The target is PorC, a subunit of bacterial pyruvate synthase. The site centres on an exposed strand and the loop that follows it, with a helix on one side and a tyrosine-bearing loop on the other.

Target sequence: MEQVTEIRWHARGGQGAVTAAKMTAEVALSQDKYFQAFPEYGPERSGAPIVAFTRLSDQPIQVYSAIEHPNYVLVLDPTLLDVVDVTAGTGDGAVIIINSEESYDSIAGRPDMTGKKVYTVPATKIALETIKRAIPNTPLIGALAQVSGLFPLDGIVDEVRTSMSKKFSEEVVNANLEAVKRGYKEVSGE

The starting design is a 64-residue minibinder: EFVETEEKGELRFEAPKEDVDYYLEEGLVLEVDGKRFRVRTALFEAVNKKIYRFRLKLRRVVKR

In silico complex, binder last:
Amino acid sequence: MEQVTEIRWHARGGQGAVTAAKMTAEVALSQDKYFQAFPEYGPERSGAPIVAFTRLSDQPIQVYSAIEHPNYVLVLDPTLLDVVDVTAGTGDGAVIIINSEESYDSIAGRPDMTGKKVYTVPATKIALETIKRAIPNTPLIGALAQVSGLFPLDGIVDEVRTSMSKKFSEEVVNANLEAVKRGYKEVSGE
Amino acid sequence: EFVETEEKGELRFEAPKEDVDYYLEEGLVLEVDGKRFRVRTALFEAVNKKIYRFRLKLRRVVKR
């Protein structure tokens, strides 16, 4: 039974959860790790919350079941905290990274965060200041790297540059690189 | 590599990694064997640095 890291991303449509899960997986590939990435779309919820998943391992992954017990949960839309149990299936010590401008103390004090390692990052604010769009996925990837140690920042920067250069101008790519670096620097929590 | 039950299907295939953006498009509908399916889940993993293996879970589209 291989040791795997399992990540669940919570968002609403258009916030880049699928892109974040894909990008994290591609960073893993660039670092000679094995990955699975899979979004799940609700069957009857046009415009509904989106959940995406990433599985990572140093060994080939032979599990294809749903992720029920994630090690890391990333919340791209803090309004989901009052709608969805983002801690569902997590155990003690699971890491919850939340896009919010609210203080760490405010978020960590929520009853559902008991026993979890809670982190906050103002990913939407960062995205507005760098990319000029309220799409928090890129700063959250930076925050994940800082908190988890799964990848070096330089590895994420290189992968973001490579993948986005295929579709976007140098100006847009550079803005996203700044967003990643700021997410890495500005995540706070314990 | 298509398995179908009444309202669900699963499509498994290998394709260049560049095709991933197409299969991850929210709301994607595929036509398989003359039937239309919405992609519910698009799991992908690497075969090598150029080729990904995809597993798409599909739900039959009811036109409205």

All structures and binding outcomes here are predicted from models of the complex, not measured.

## Candidate 1: E25M

E25M has no clear predicted effect. This binder loop position only grazes target Tyr41, whether it holds glutamate or methionine. The starting design remains the baseline.

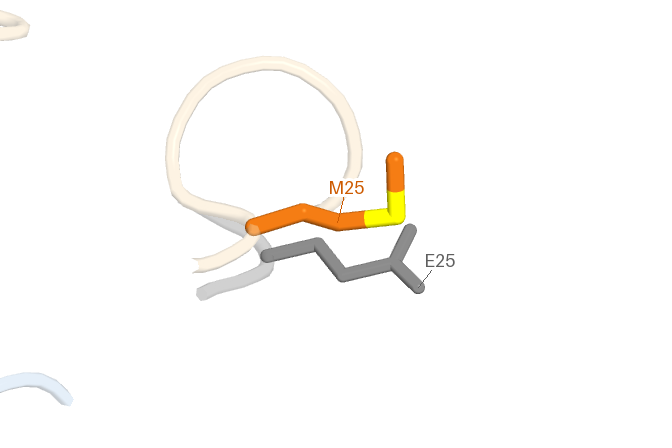
E25M, with no target residue near enough to draw; close-ups show old side chains in gray, new ones in orange and target residues in blue. Throughout, dashed lines are the polar contacts of just the one model drawn; the description keeps to bonds found in a majority of the models.

## Candidate 2: E45L

E45L is predicted to impair binding. Glu45, on binder strand 4, lies against target Gln36 and Tyr64 and hydrogen-bonds to the tyrosine. A leucine side chain cannot form that bond, which may be why the candidate has no reliable placement.

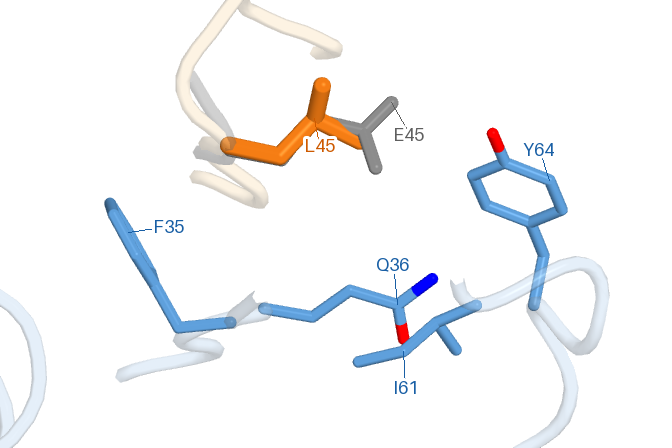
E45L with target Phe35, Gln36, Ile61 and Tyr64.

## Candidate 3: F2E, A15N, R40K, R55F

Together, F2E, A15N, R40K and R55F rank far worse. In the baseline, binder Arg40 pairs backbone to backbone with target Tyr41 and binder Arg55 rests on target Tyr64, while the other edited positions make no lasting contact. The new complex is too uncertain to single out a cause.

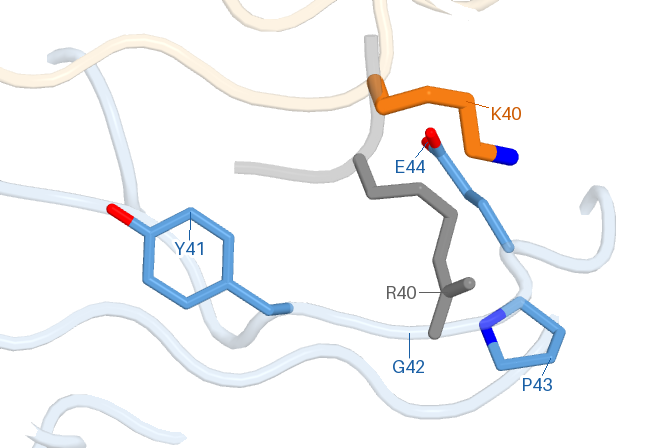
R40K with target Tyr41, Gly42, Pro43 and Glu44.

## Candidate 4: F2E, T5E, L43M, R55K

The predicted effect of F2E, T5E, L43M and R55K is neutral. Binder positions 2 and 5 stay off the target. Binder Met43 keeps leucine's packing against target Phe38 and Tyr64 but loses Gln36. Binder Lys55 leaves target Tyr64, and binder Thr41 leaves target Phe38. These contacts seem dispensable in this combination, and the baseline stands.

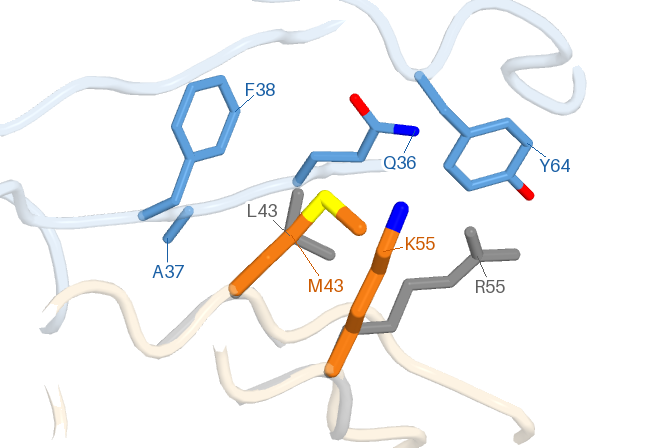
L43M and R55K with target Gln36, Ala37, Phe38 and Tyr64.

## Candidate 5: R55P

R55P is predicted to destabilize the complex. It removes the arginine that meets target Tyr64, and the binder's placement becomes uncertain. Since candidate 4 tolerates losing that contact, a likelier cause is that proline, lacking a backbone NH, disturbs binder strand 5.

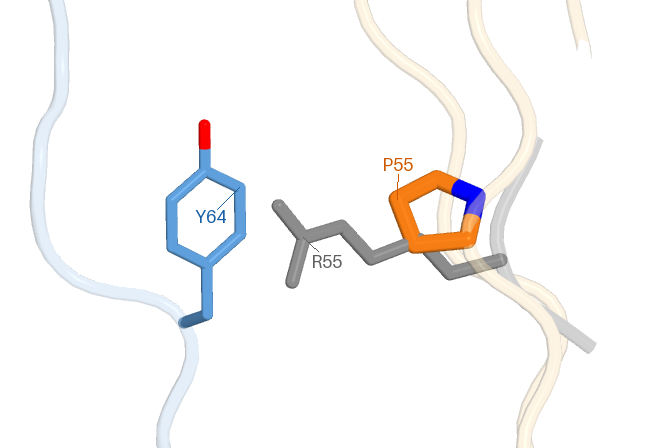
R55P with target Tyr64.

## Candidate 6: A42P

A42P is predicted to improve binding and enters the baseline. On binder strand 4, alanine only skims target Ala37, Phe38 and Pro39, whereas proline settles against Pro39 and Tyr41. Its ring probably supplies nonpolar surface that suits these target rings, outweighing the lost packing of binder Val20 against target Lys22.

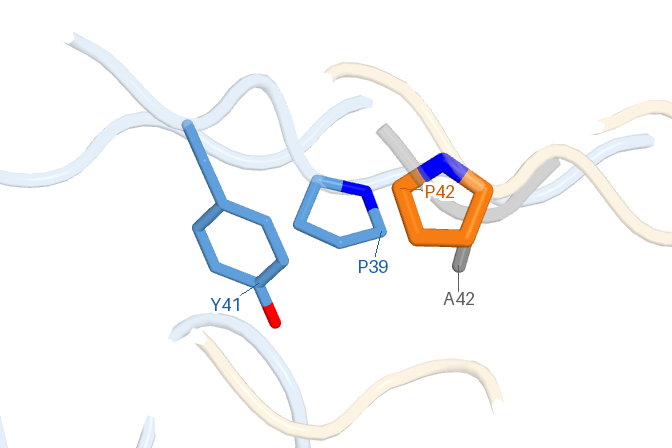
A42P with target Pro39 and Tyr41.

## Candidate 7: D21P

D21P brings a large predicted loss. Asp21, in binder helix 1, forms a salt bridge with target Lys22. Proline removes the charge and may also distort the helix, and no dependable binding arrangement emerges.

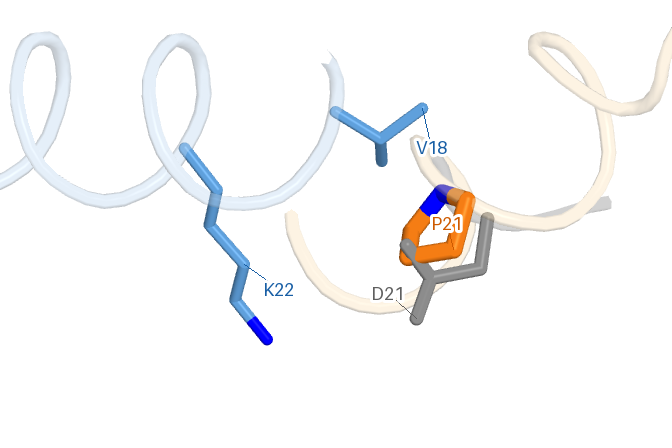
D21P with target Val18 and Lys22.

## Candidate 8: K8E, T41S, P42A, R55T

K8E, T41S, P42A and R55T have a strongly negative predicted effect. Binder Ala42 gives up proline's packing against target Pro39 and Tyr41, and binder Ser41 trades packing against target Phe38 for a faint touch on Pro39. Binder Thr55 hardly reaches target Tyr64, and position 8 stays clear. Losing the proline is a plausible cause, though it is not isolated here.

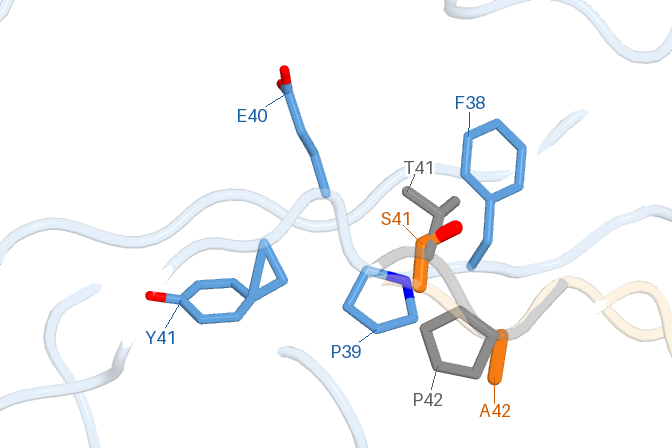
P42A and T41S with target Phe38, Pro39, Glu40 and Tyr41.

## Candidate 9: T41S

T41S alone gives a large predicted gain and is carried forward. Where threonine leaned on target Phe38, serine hydrogen-bonds to the backbone of target Pro39. Binder Arg40 also gains a hydrogen bond to the backbone of target Tyr41. Dropping the methyl group may let strand 4 seat better. The serine's bond is absent in candidate 8, so it may depend on binder Pro42.

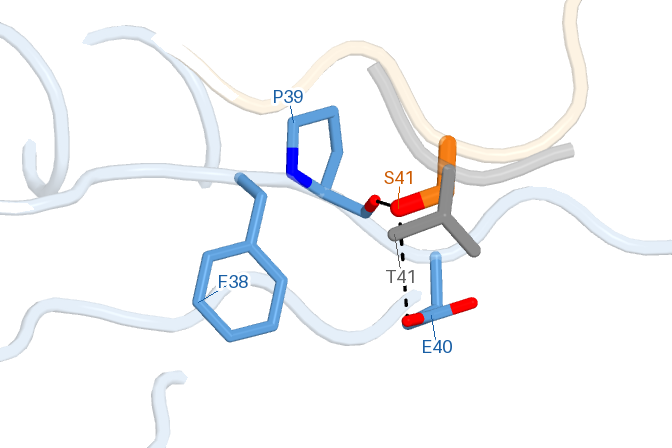
T41S with target Phe38, Pro39 and Glu40.

## Candidate 10: K50S

K50S ranks worse than the baseline. Neither residue at this binder loop position holds a contact with the target, so the contacts do not explain the loss.

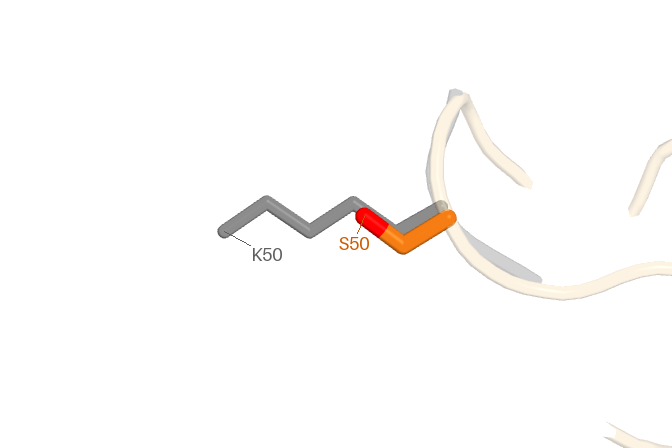
K50S, with no target residue near enough to draw.

## Candidate 11: V20I, E26R, V39I, R55E

V20I, E26R, V39I and R55E are predicted to destabilize the complex greatly. In the baseline, binder Glu26 lies against target Tyr41 and binder Arg55 against target Tyr64, while the valines only brush target Lys22 and Tyr41. The charge reversals are reasonable suspects, but the pose is unreliable and the effects cannot be separated.

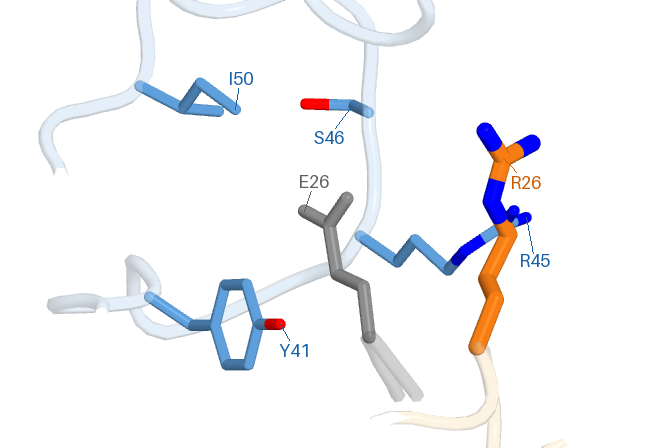
E26R, laid onto the earlier design's pose, with target Tyr41, Arg45, Ser46 and Ile50.

## Candidate 12: E6D

The predicted effect of E6D is negative. It shortens an acidic side chain in a binder loop that has no stable target contact before or after, leaving the reason unclear.

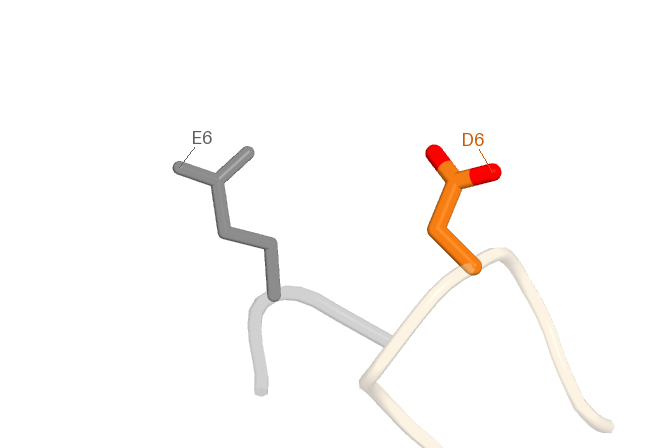
E6D, with the old binder laid onto the new pose and no target residue near enough to draw.

## Candidate 13: K49D

K49D is predicted to impair binding severely. Lys49, in a binder loop, forms a salt bridge with target Asp32, and aspartate makes no lasting contact in its place. The lost charge pair, perhaps compounded by repulsion, is the likely cause.

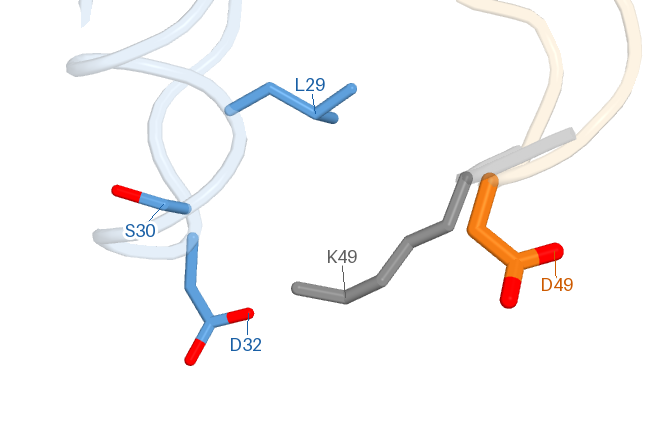
K49D with target Leu29, Ser30 and Asp32.

## Candidate 14: F2E, E4D, F44W, R55N

F2E, E4D, F44W and R55N are predicted to stabilize the complex, and all join the baseline. Like phenylalanine, binder Trp44 sits against target Lys22, Phe35 and Ala37 and pairs with the Ala37 backbone. Binder Asn55 only grazes target Tyr64, and positions 2 and 4 stay off the target. The larger indole may cover the patch more fully, but no single edit can be credited.

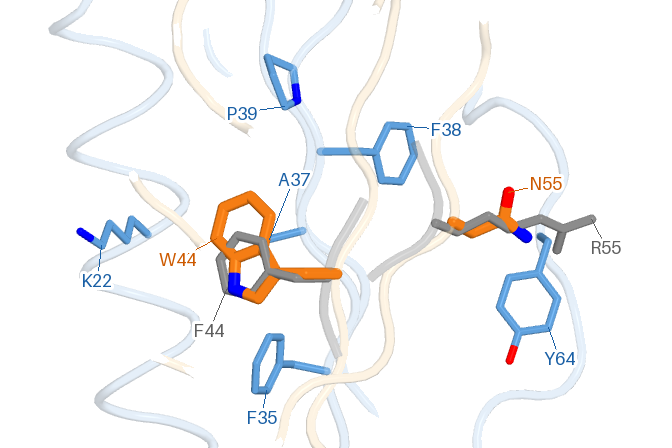
F44W and R55N with target Lys22, Phe35, Ala37 and Tyr64.

## Candidate 15: R40I

R40I ranks level with the baseline and is not kept. Isoleucine preserves the backbone pairing with target Tyr41 but loses arginine's additional bond to that backbone and its packing against target Gly42. The main chain appears to matter more than the side chain here.

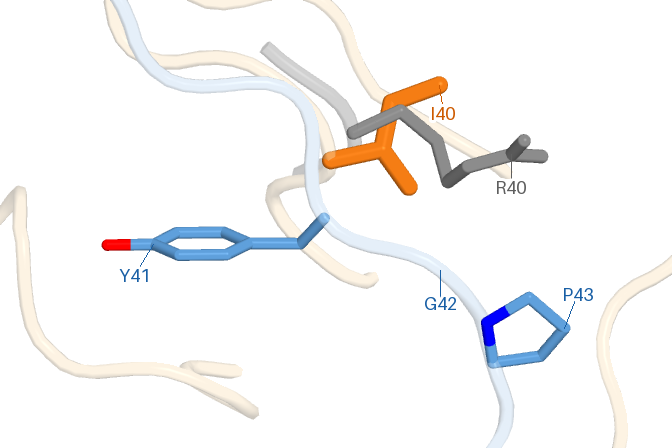
R40I with target Tyr41, Gly42 and Pro43.

## Candidate 16: D4Y

D4Y produces a large predicted loss. Neither residue at this position on binder strand 1 steadily touches the target, yet target Tyr41 loses its packing with binder Glu26 and its backbone pairing with binder Arg40. The effect seems indirect, by a route the contacts do not reveal.

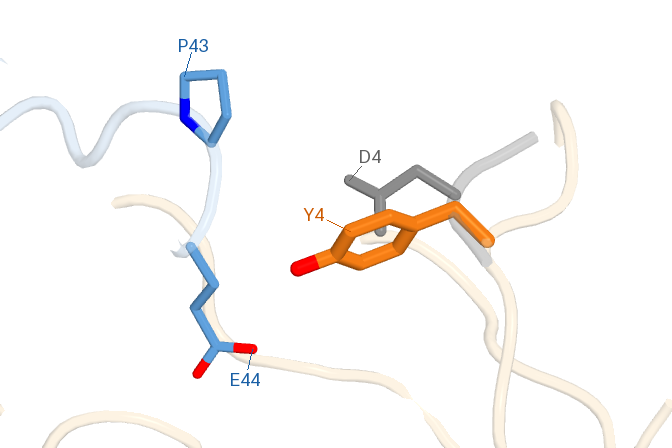
D4Y with target Pro43 and Glu44.

## Candidate 17: W44T

W44T ranks far worse. Threonine keeps the backbone pairing with target Ala37 and adds a hydrogen bond there, but the packing against target Lys22, Phe35 and Ala37 disappears. Binder Glu45 also leaves target Gln36, and the salt bridge from binder Lys49 to target Asp32 breaks. New packing of binder Val20 against target Lys22 and binder Tyr52 against target Leu29 apparently cannot make up for the aromatic ring.

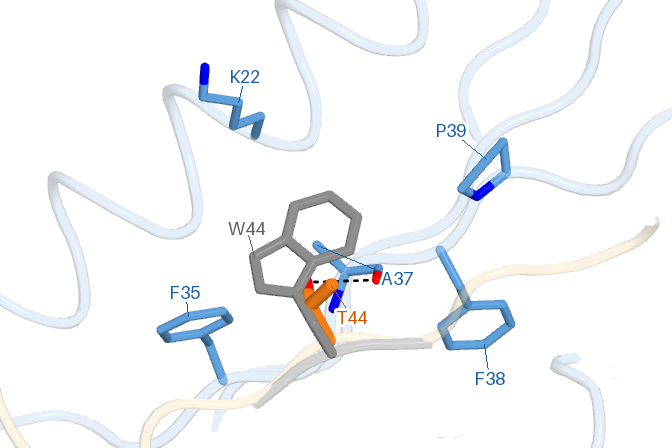
W44T with target Lys22, Phe35, Ala37, Phe38 and Pro39.

## Candidate 18: P42T

P42T is predicted to destabilize the complex sharply. Proline's fit against target Pro39 and Tyr41 gives way to glancing contacts like those of alanine. Target Tyr41 also loses its hydrogen bonds with binder Arg40 and its packing with binder Glu26. Binder Leu24 now meets target Lys22, and binder Tyr52 hydrogen-bonds to target Glu26, without offsetting the loss. Proline probably helps organize this end of the interface.

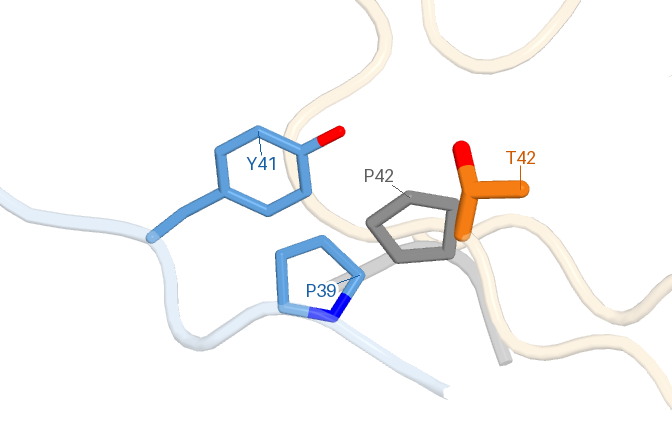
P42T with target Pro39 and Tyr41.

## Final design

Candidate 14 is the best overall. It carries F2E, E4D, T41S, A42P, F44W and R55N, ranks far better than the start, and has a confidently predicted interface.

Final sequence: EEVDTEEKGELRFEAPKEDVDYYLEEGLVLEVDGKRFRVRSPLWEAVNKKIYRFNLKLRRVVKR

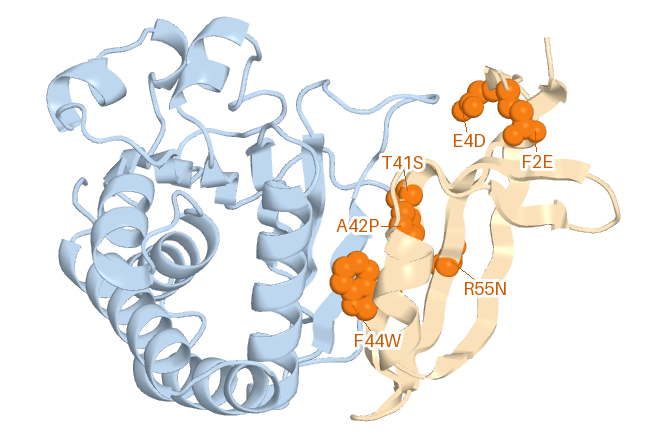
The final complex, with the target in pale blue, the binder in pale orange and side chains that differ from the start as orange spheres.

## What the target wants

The predictions favor an interface built on binder strand 4, with backbone pairing from positions 40 and 44 to target Tyr41 and Ala37. The best-supported choices are serine at binder position 41, bonding to the target Pro39 backbone, and proline at 42, fitting against target Pro39 and Tyr41. Binder position 44 favors a large aromatic over target Lys22, Phe35 and Ala37, and position 45 a hydrogen-bond partner for target Tyr64, such as glutamate. Binder position 40 accepts arginine or isoleucine, and 43 appears to accept leucine or methionine.

Around this strand, the models favor complementary charges: an acid at binder position 21 for target Lys22, and a base at 49 for target Asp32. They disfavor proline at binder positions 21 and 55, alanine or threonine at 42, threonine at 44, leucine at 45 and aspartate at 49. Positions outside the interface also need care, since D4Y, E6D and K50S each bring a predicted loss.